The binder covers a stretch of β-sheet, its exposed strand edges and the neighboring loops on an HTH asnC-type domain-containing protein from Sphingomonadaceae. All structures and binding effects here are computed and would need experimental confirmation.

Target sequence: MSSDILDDLNRAIIAALQENPSRTNKDIGETLGVSEPTVANRIRALEDANILRVMMQRDMHALGYSVFALVDLNVEGRTPENVAEDLAKLDACTSVSVAMSSPDIFANINAPDGAALQRIVDEQIAKIEGIASYEVNTALEIVKLDPRFGKLGSE

Starting minibinder, 75 residues: DDDDEEAKQVIVDALKARLGDDPRLLSAELKPLKPVRGRPRLMFVFEFEVNGELVRFVAFVDADGNVTVFRLPPN

Predicted starting complex, target first:
């Protein structure tokens, strides 16, 4: 926190988003006594500095994405890295990682509904060569834990 | 290593508080990840028992300490 970027206003904005990621810039501004454009500029600066990663999750909720799935995959005939690269090209796969043990790959999928999720699985993921097996686990709930558990306030 | 154990305990404590009803941690598995897209460096798989029912979570931790937890159906 050595920079001008984390002044009292920016800390309040971060706290508001951590408490309720669905808050709009207008709502935050009304609560904090600043204009909506001021909030927008501050959030932009925090994103540019890579301080506000919770913003990605907030944007997903604001856009109405309600189905998130974890796909674990086993690979055969290709390297896990090559299959993971193909998965990473799919817009719906927001996270793709290679593991050291079985399963070989974990991917996160975001979809607006279950029908869209099924189409992504059937039409995109299942058609990638080298997948020996996969399992789709639709999340019942997503919990975002504050990445700064006490760190911003724990001098 | 010690940081990973501390992260695990912080996540476990937060999940217990969210679950209520005296949850019991049955297992916790740590899986290091090599991201190809996104930023996670660790994945935890947690199983809890709450009122006789299994509750499963997967938690992704990135290098900055951000944690996203998915509650999944029992395996």
């Amino acid at each position: 926190m050595s920079s001008d970027i984390l002044d009292d206003l920016n800390r309040a904005i971060i706290a508001a988003l951590q408490e309720n990621p669905s808050r709009t810039n207008k709502d935050i501004g009304e609560t904090l006594g600043v204009s909506e454009p001021t909030v927008a500029n501050r959030i932009r600066a925090l994103e540019d500095a890579n301080i506000l990663r919770v913003m990605m999750q907030r944007d997903m909720h604001a856009l109405g994405y309600s189905v998130f799935a974890l796909v674990d995959l086993n690979v055969e005939g290709r390297t896990p890295e090559n299959v993971a690269e193909d998965l990473a090209k799919l817009d719906a796969c927001t996270s793709v990682s290679v593991a050291m043990s079985s399963p070989d790959i974990f991917a996160n999928i975001n979809a607006p509904d279950g029908a869209a999720l099924q189409r992504i699985v059937d039409e995109q993921i299942a058609k990638i060569e080298g997948i020996a097996s996969y399992e789709v686990n639709t999340a019942l709930e997503i919990v975002k834990l504050d990445p700064r558990f006490g760190k911003l306030g724990s001098e | 290593d010690d940081d990973d154990e501390e992260a695990k305990q912080v996540i476990v404590d937060a999940l217990k508080a969210r679950l209520g009803d005296d949850p019991r941690l049955l297992s916790a598995e740590l899986k290091p990840l090599k991201p190809v897209r996104g930023r996670p460096r660790l994945m935890f798989v947690f199983e809890f028992e709450v009122n006789g029912e299994l509750v499963r979570f997967v938690a992704f931790v990135d290098a900055d300490g951000n944690v996203t937890v998915f509650r999944l159906p029992p395996n």

Each mutant is made from the working design, the best binder so far, and its edits carry forward only if it ranks higher. Edited positions always belong to the binder.

Q: K31 hydrogen-bonds to the backbone of target S102 and lies against target F106, while binder F60 touches target L70. How should K31M+F60L rank against the starting design in predicted binding?

A: Below it. M31 keeps the F106 contact but loses the hydrogen bond, L60 only grazes the target, and the binder shifts. Either edit could be responsible.

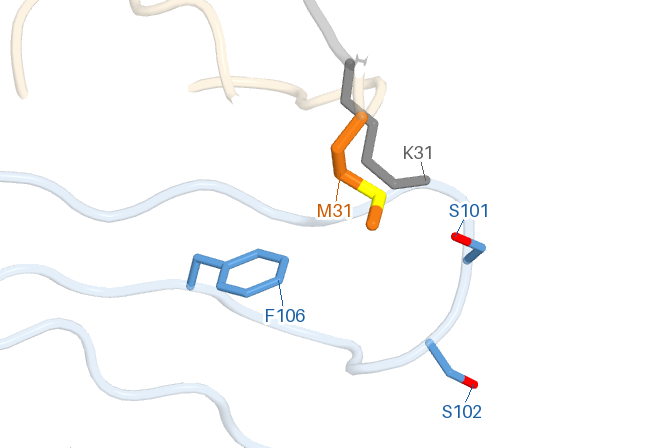
K31M near target S101, S102 and F106, with the old side chain overlaid in gray, the new one orange and target residues blue. The close-ups each come from a single predicted structure, whose polar contacts are dashed; the text goes by what most predictions agree on, which may be fewer bonds.

Q: Helix residue R18 touches target V143 and forms a salt bridge with E141; strand residue F70 contacts target F68, A139 and I142. Is R18H+F70L expected to bind better or worse?

A: Better, and it becomes the working design. H18 hydrogen-bonds to E141 and still touches V143, while the new leucine retains A139 and I142. This mutant alone cannot divide the credit.

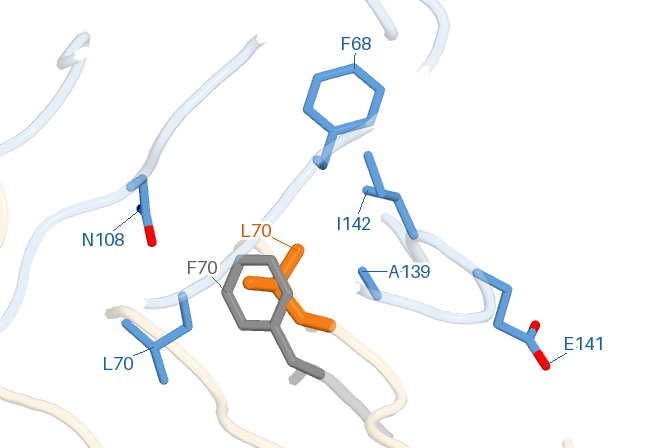
F70L among target F68, A139 and I142.

Q: H18 now hydrogen-bonds to target E141 and touches V143. Does the reversal H18R leave predicted binding increased, decreased or unchanged?

A: Essentially unchanged, so H18 stays. Arginine touches only V143. This suggests that F70L supplied the earlier gain, perhaps because leucine fits the sheet more comfortably.

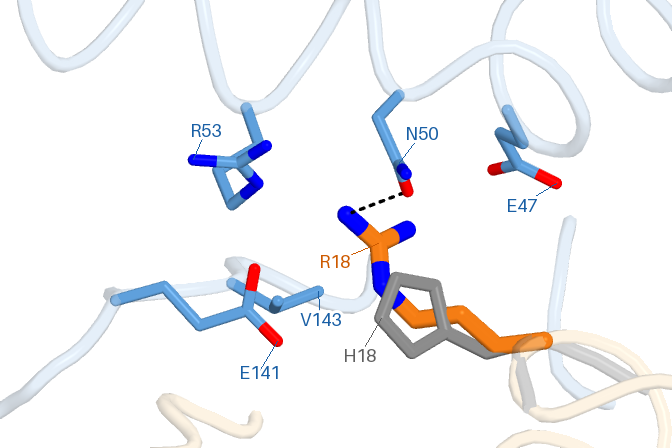
H18R near target E141 and V143.

Q: V36, in the first strand, rests against target A84 and E85 and pairs its backbone with V96. Where should V36N rank in modelled binding?

A: Below the working design. N36 makes no lasting contact, the binder shifts, and its K31 loses hold of the target. A polar amide probably suits this spot less than valine, which is hydrophobic and favors strands.

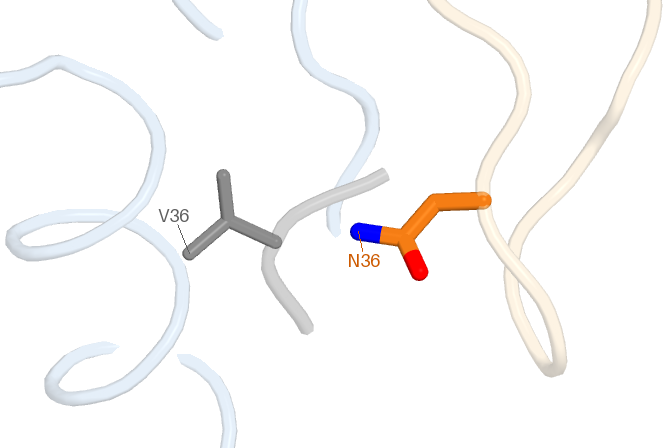
V36N, with no target residue close enough to be drawn.

Q: In the helix, A7 has no steady contact and V10 grazes target G150. Would A7Y+V10F be predicted to bind better or worse?

A: Neither; about the same. F10 reaches target L145, F149 and G150, while Y7 finds no partner. The added contact with this loop brings no evident benefit.

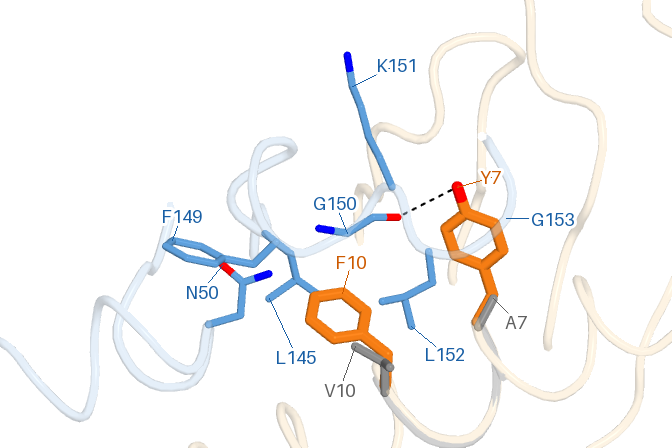
A7Y+V10F with target L145, F149 and G150.

Q: Helix residue A14 touches target L145. Does A14R increase computed binding, decrease it or leave it unchanged?

A: It increases it, and A14R joins the working design. R14 keeps L145 and adds a salt bridge to target D146. That charge pairing plausibly outweighs losses elsewhere, including the backbone bond from binder V67 to L145.

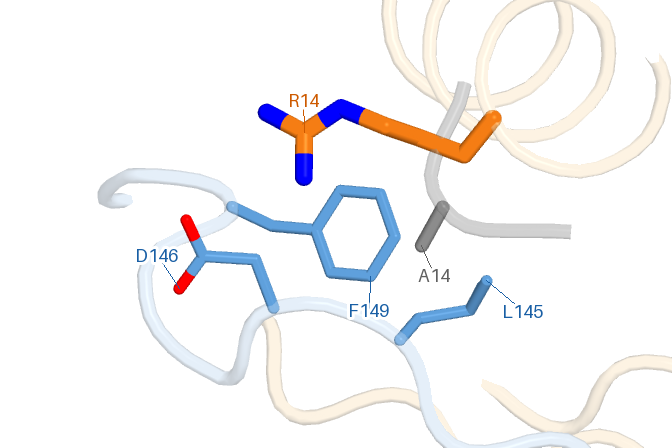
A14R beside target L145, D146 and F149.

Q: K31 still bonds to the backbone of target S102 and leans on F106. How should K31Y rank in predicted binding?

A: Far below the working design. The binder docks differently, with Y31 against target R11. Since methionine also lost the S102 bond, lysine's flexible chain and amino tip probably help fix the binder's position.

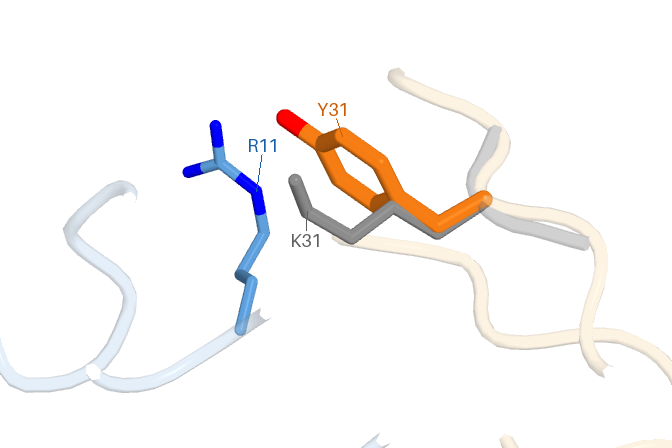
K31Y with target R11.

Q: V10 now touches target F149, while the binder's terminal N75 has no steady partner. Should V10A+N75Q bind better or worse in the model?

A: About the same. A10 only brushes target L152, and Q75 stays free. Valine's contact with F149 appears dispensable.

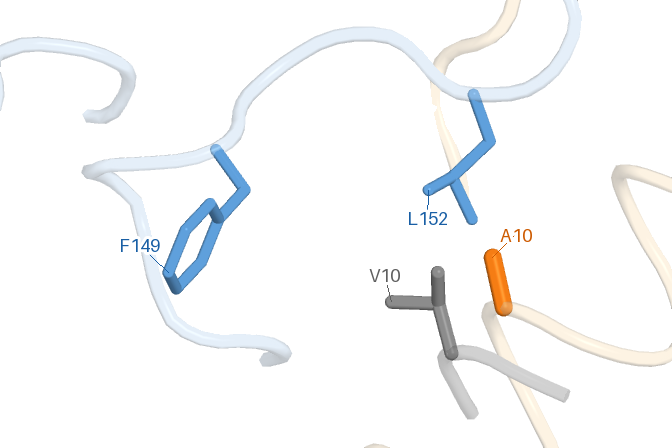
V10A near target F149 and L152.

Q: L72, in the fourth strand, sits against target N137 and A139. How would you classify the predicted effect of L72E on binding?

A: Greatly decreased. E72 makes only glancing contact with target L70, N137 and L140, and binder R56 loses its hydrogen bond to N137. A carboxylate is probably costly where leucine lay sheltered against the sheet.

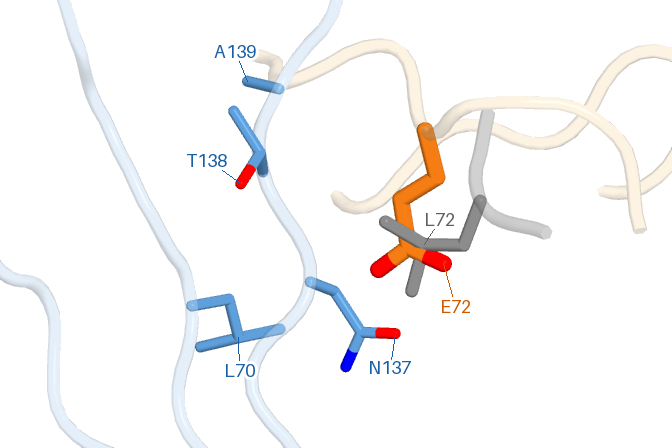
L72E near target L70, N137 and A139.

Q: Loop residue P40 skims target S95 and S97. Where should P40I rank in computed binding?

A: Level with the working design. I40 skims the same serines and target N108. Neither side chain engages closely, which may explain the tolerance.

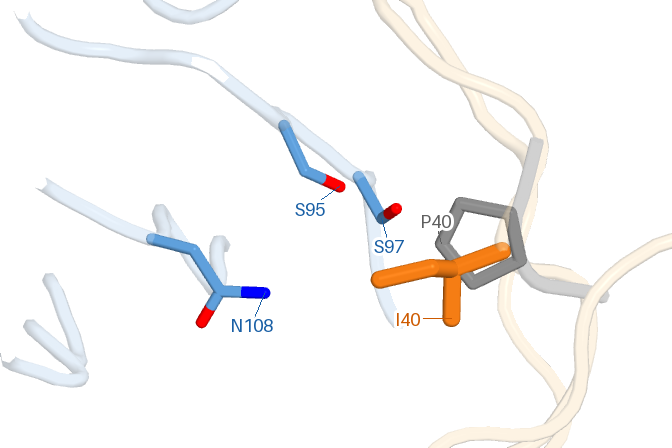
P40I near target S95, S97 and N108.

Q: F60, in the third strand, lies against target L70 and N108. Is F60S expected to bind better or worse?

A: Worse. Serine makes no steady contact and is probably too small and polar to cover target L70. Leucine's weak contact here earlier also suggests that reach matters.

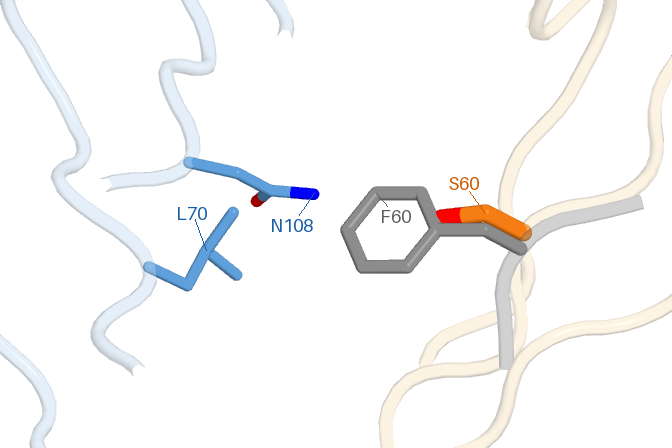
F60S with target L70 and N108.

Q: R37 hydrogen-bonds to the backbones of target A88, L90 and C93; binder V69 pairs with target V143 and touches L145. Is predicted binding increased, decreased or unchanged by R37K+V69A?

A: Roughly unchanged. K37 preserves those bonds, and A69 keeps its backbone pairing despite losing side-chain contacts. The target's backbone carbonyls seem to accept either positive group, although opposing effects of the edits cannot be excluded.

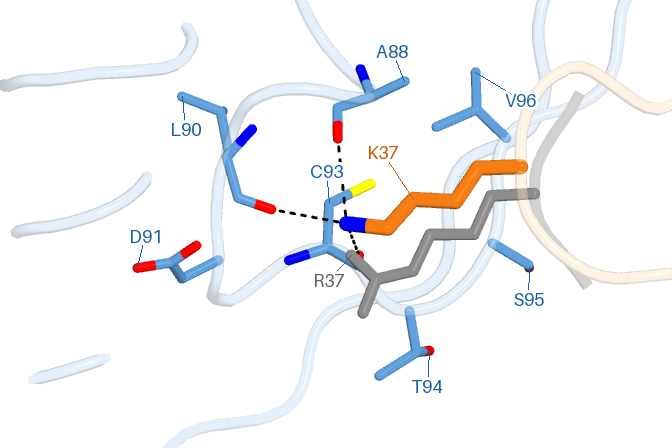
R37K beside target A88, L90, C93 and V96.

Q: Loop residue G38 lightly brushes target T94. How should G38N rank in modelled binding?

A: Below the working design. N38 gains contact with target S95, but binder R56 loses its bond to target N137. The turn may depend on backbone angles that glycine adopts most easily.

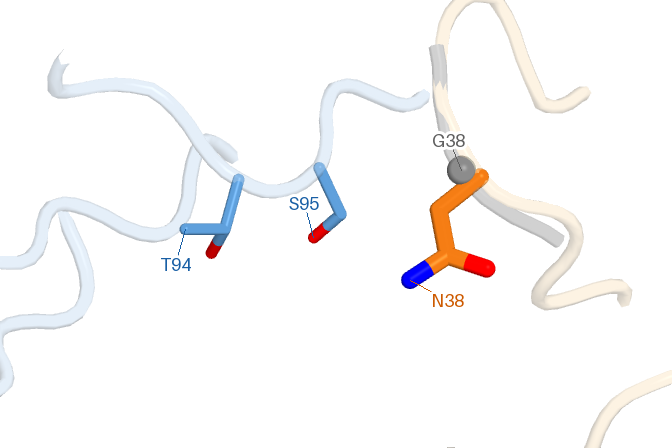
G38N beside target T94 and S95.

Q: P73, just past the fourth strand, touches target L140. Would P73W be predicted to bind better or worse?

A: Worse. W73 keeps L140, reaches target L17, Q18 and L52, and forms a backbone bond with T138. These gains do not explain the decline; losing proline's rigidity, or binder R56's bond to target N137, might.

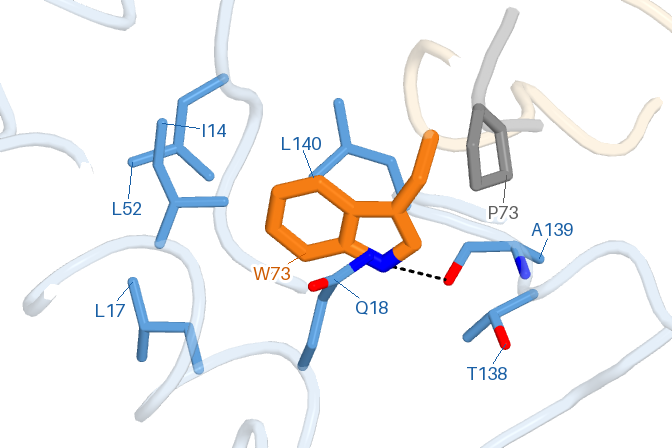
P73W among target L17, Q18, L52, T138 and L140.

Q: R71 pairs its backbone with target L140 and E141 and forms a salt bridge with E141. How would you classify the computed effect of R71V on binding?

A: Decreased. V71 preserves the backbone pairing but cannot offer a positive charge. The missing salt bridge is the likely cause, though contacts also rearrange elsewhere.

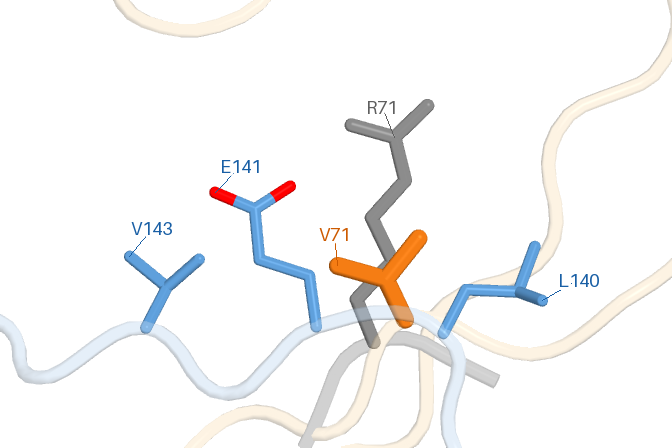
R71V beside target L140, E141 and V143.

Q: V10 rests against target F149. Where should V10L rank in predicted binding?

A: Level with the working design. Leucine makes the same contact. Together with the alanine and phenylalanine mutants, this suggests that size matters little here.

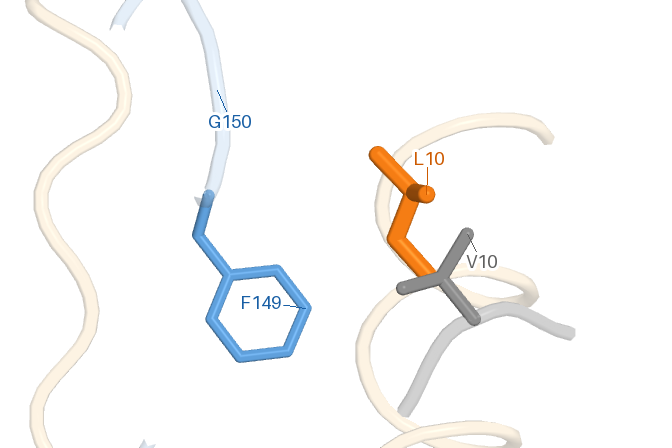
V10L near target F149 and G150.

Q: K34, in the first strand, pairs its backbone with target V98 and touches M100. Is K34R expected to bind better or worse?

A: Neither; about the same. R34 keeps the pairing and leans on V98 instead of M100. The backbone probably does most of the work at this position.

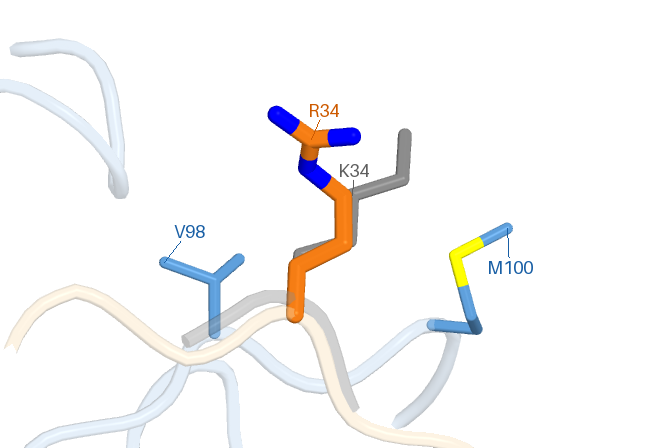
K34R beside target V98 and M100.

Q: A7 now touches target L152, and binder K31 engages target S102 and F106. Does A7E+K31Y leave predicted binding increased, decreased or unchanged?

A: Greatly decreased. The binder sits differently, with E7 against target L145 and Y31 against target R11. K31Y alone did much the same, so it probably suffices to explain the loss; the effect of A7E remains unknown.

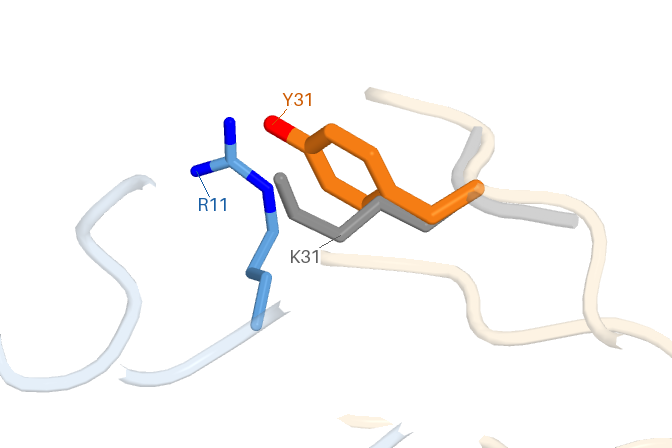
K31Y, from A7E+K31Y, with target R11.

The best design overall is A14R+R18H+F70L, whose predicted binding ranks far above the start, with a confidently modelled interface.

Final sequence: DDDDEEAKQVIVDRLKAHLGDDPRLLSAELKPLKPVRGRPRLMFVFEFEVNGELVRFVAFVDADGNVTVLRLPPN

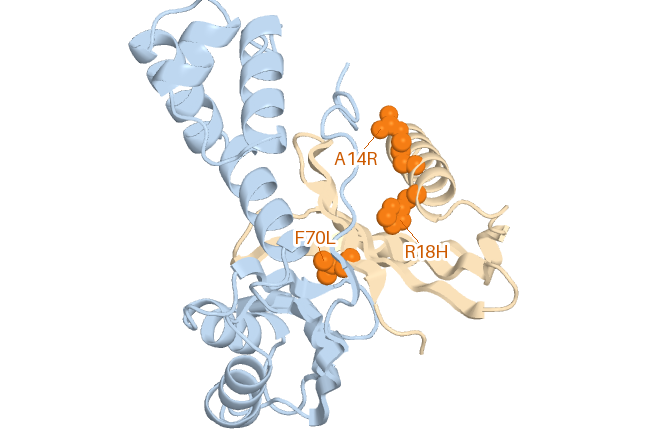
The final complex, with the target pale blue, the binder pale orange and the side chains changed by A14R+R18H+F70L as orange spheres.

The predictions favor a binder that pairs its backbone with both target strand edges: binder positions 34, 36 and 37 with target V96 and V98, and positions 69 and 71 with target L140, E141 and V143. Around that frame, they favor positive side chains with specific partners: R14 for target D146, R71 for target E141, K31 for the backbone of target S102, and arginine or apparently lysine at 37 for the backbones of target A88, L90 and C93.

Nonpolar side chains complete the modelled fit: on the binder, valine at 36, phenylalanine at 60, and leucine at 70 and 72. Its loops fare best keeping G38 and P73, while positions 10, 18, 34 and 40 tolerate the alternatives tried. The predictions argue against tyrosine at 31, against polar or acidic replacements at 36, 60 and 72, against removing the charge at 71, and against adding bulk merely to touch more of the target.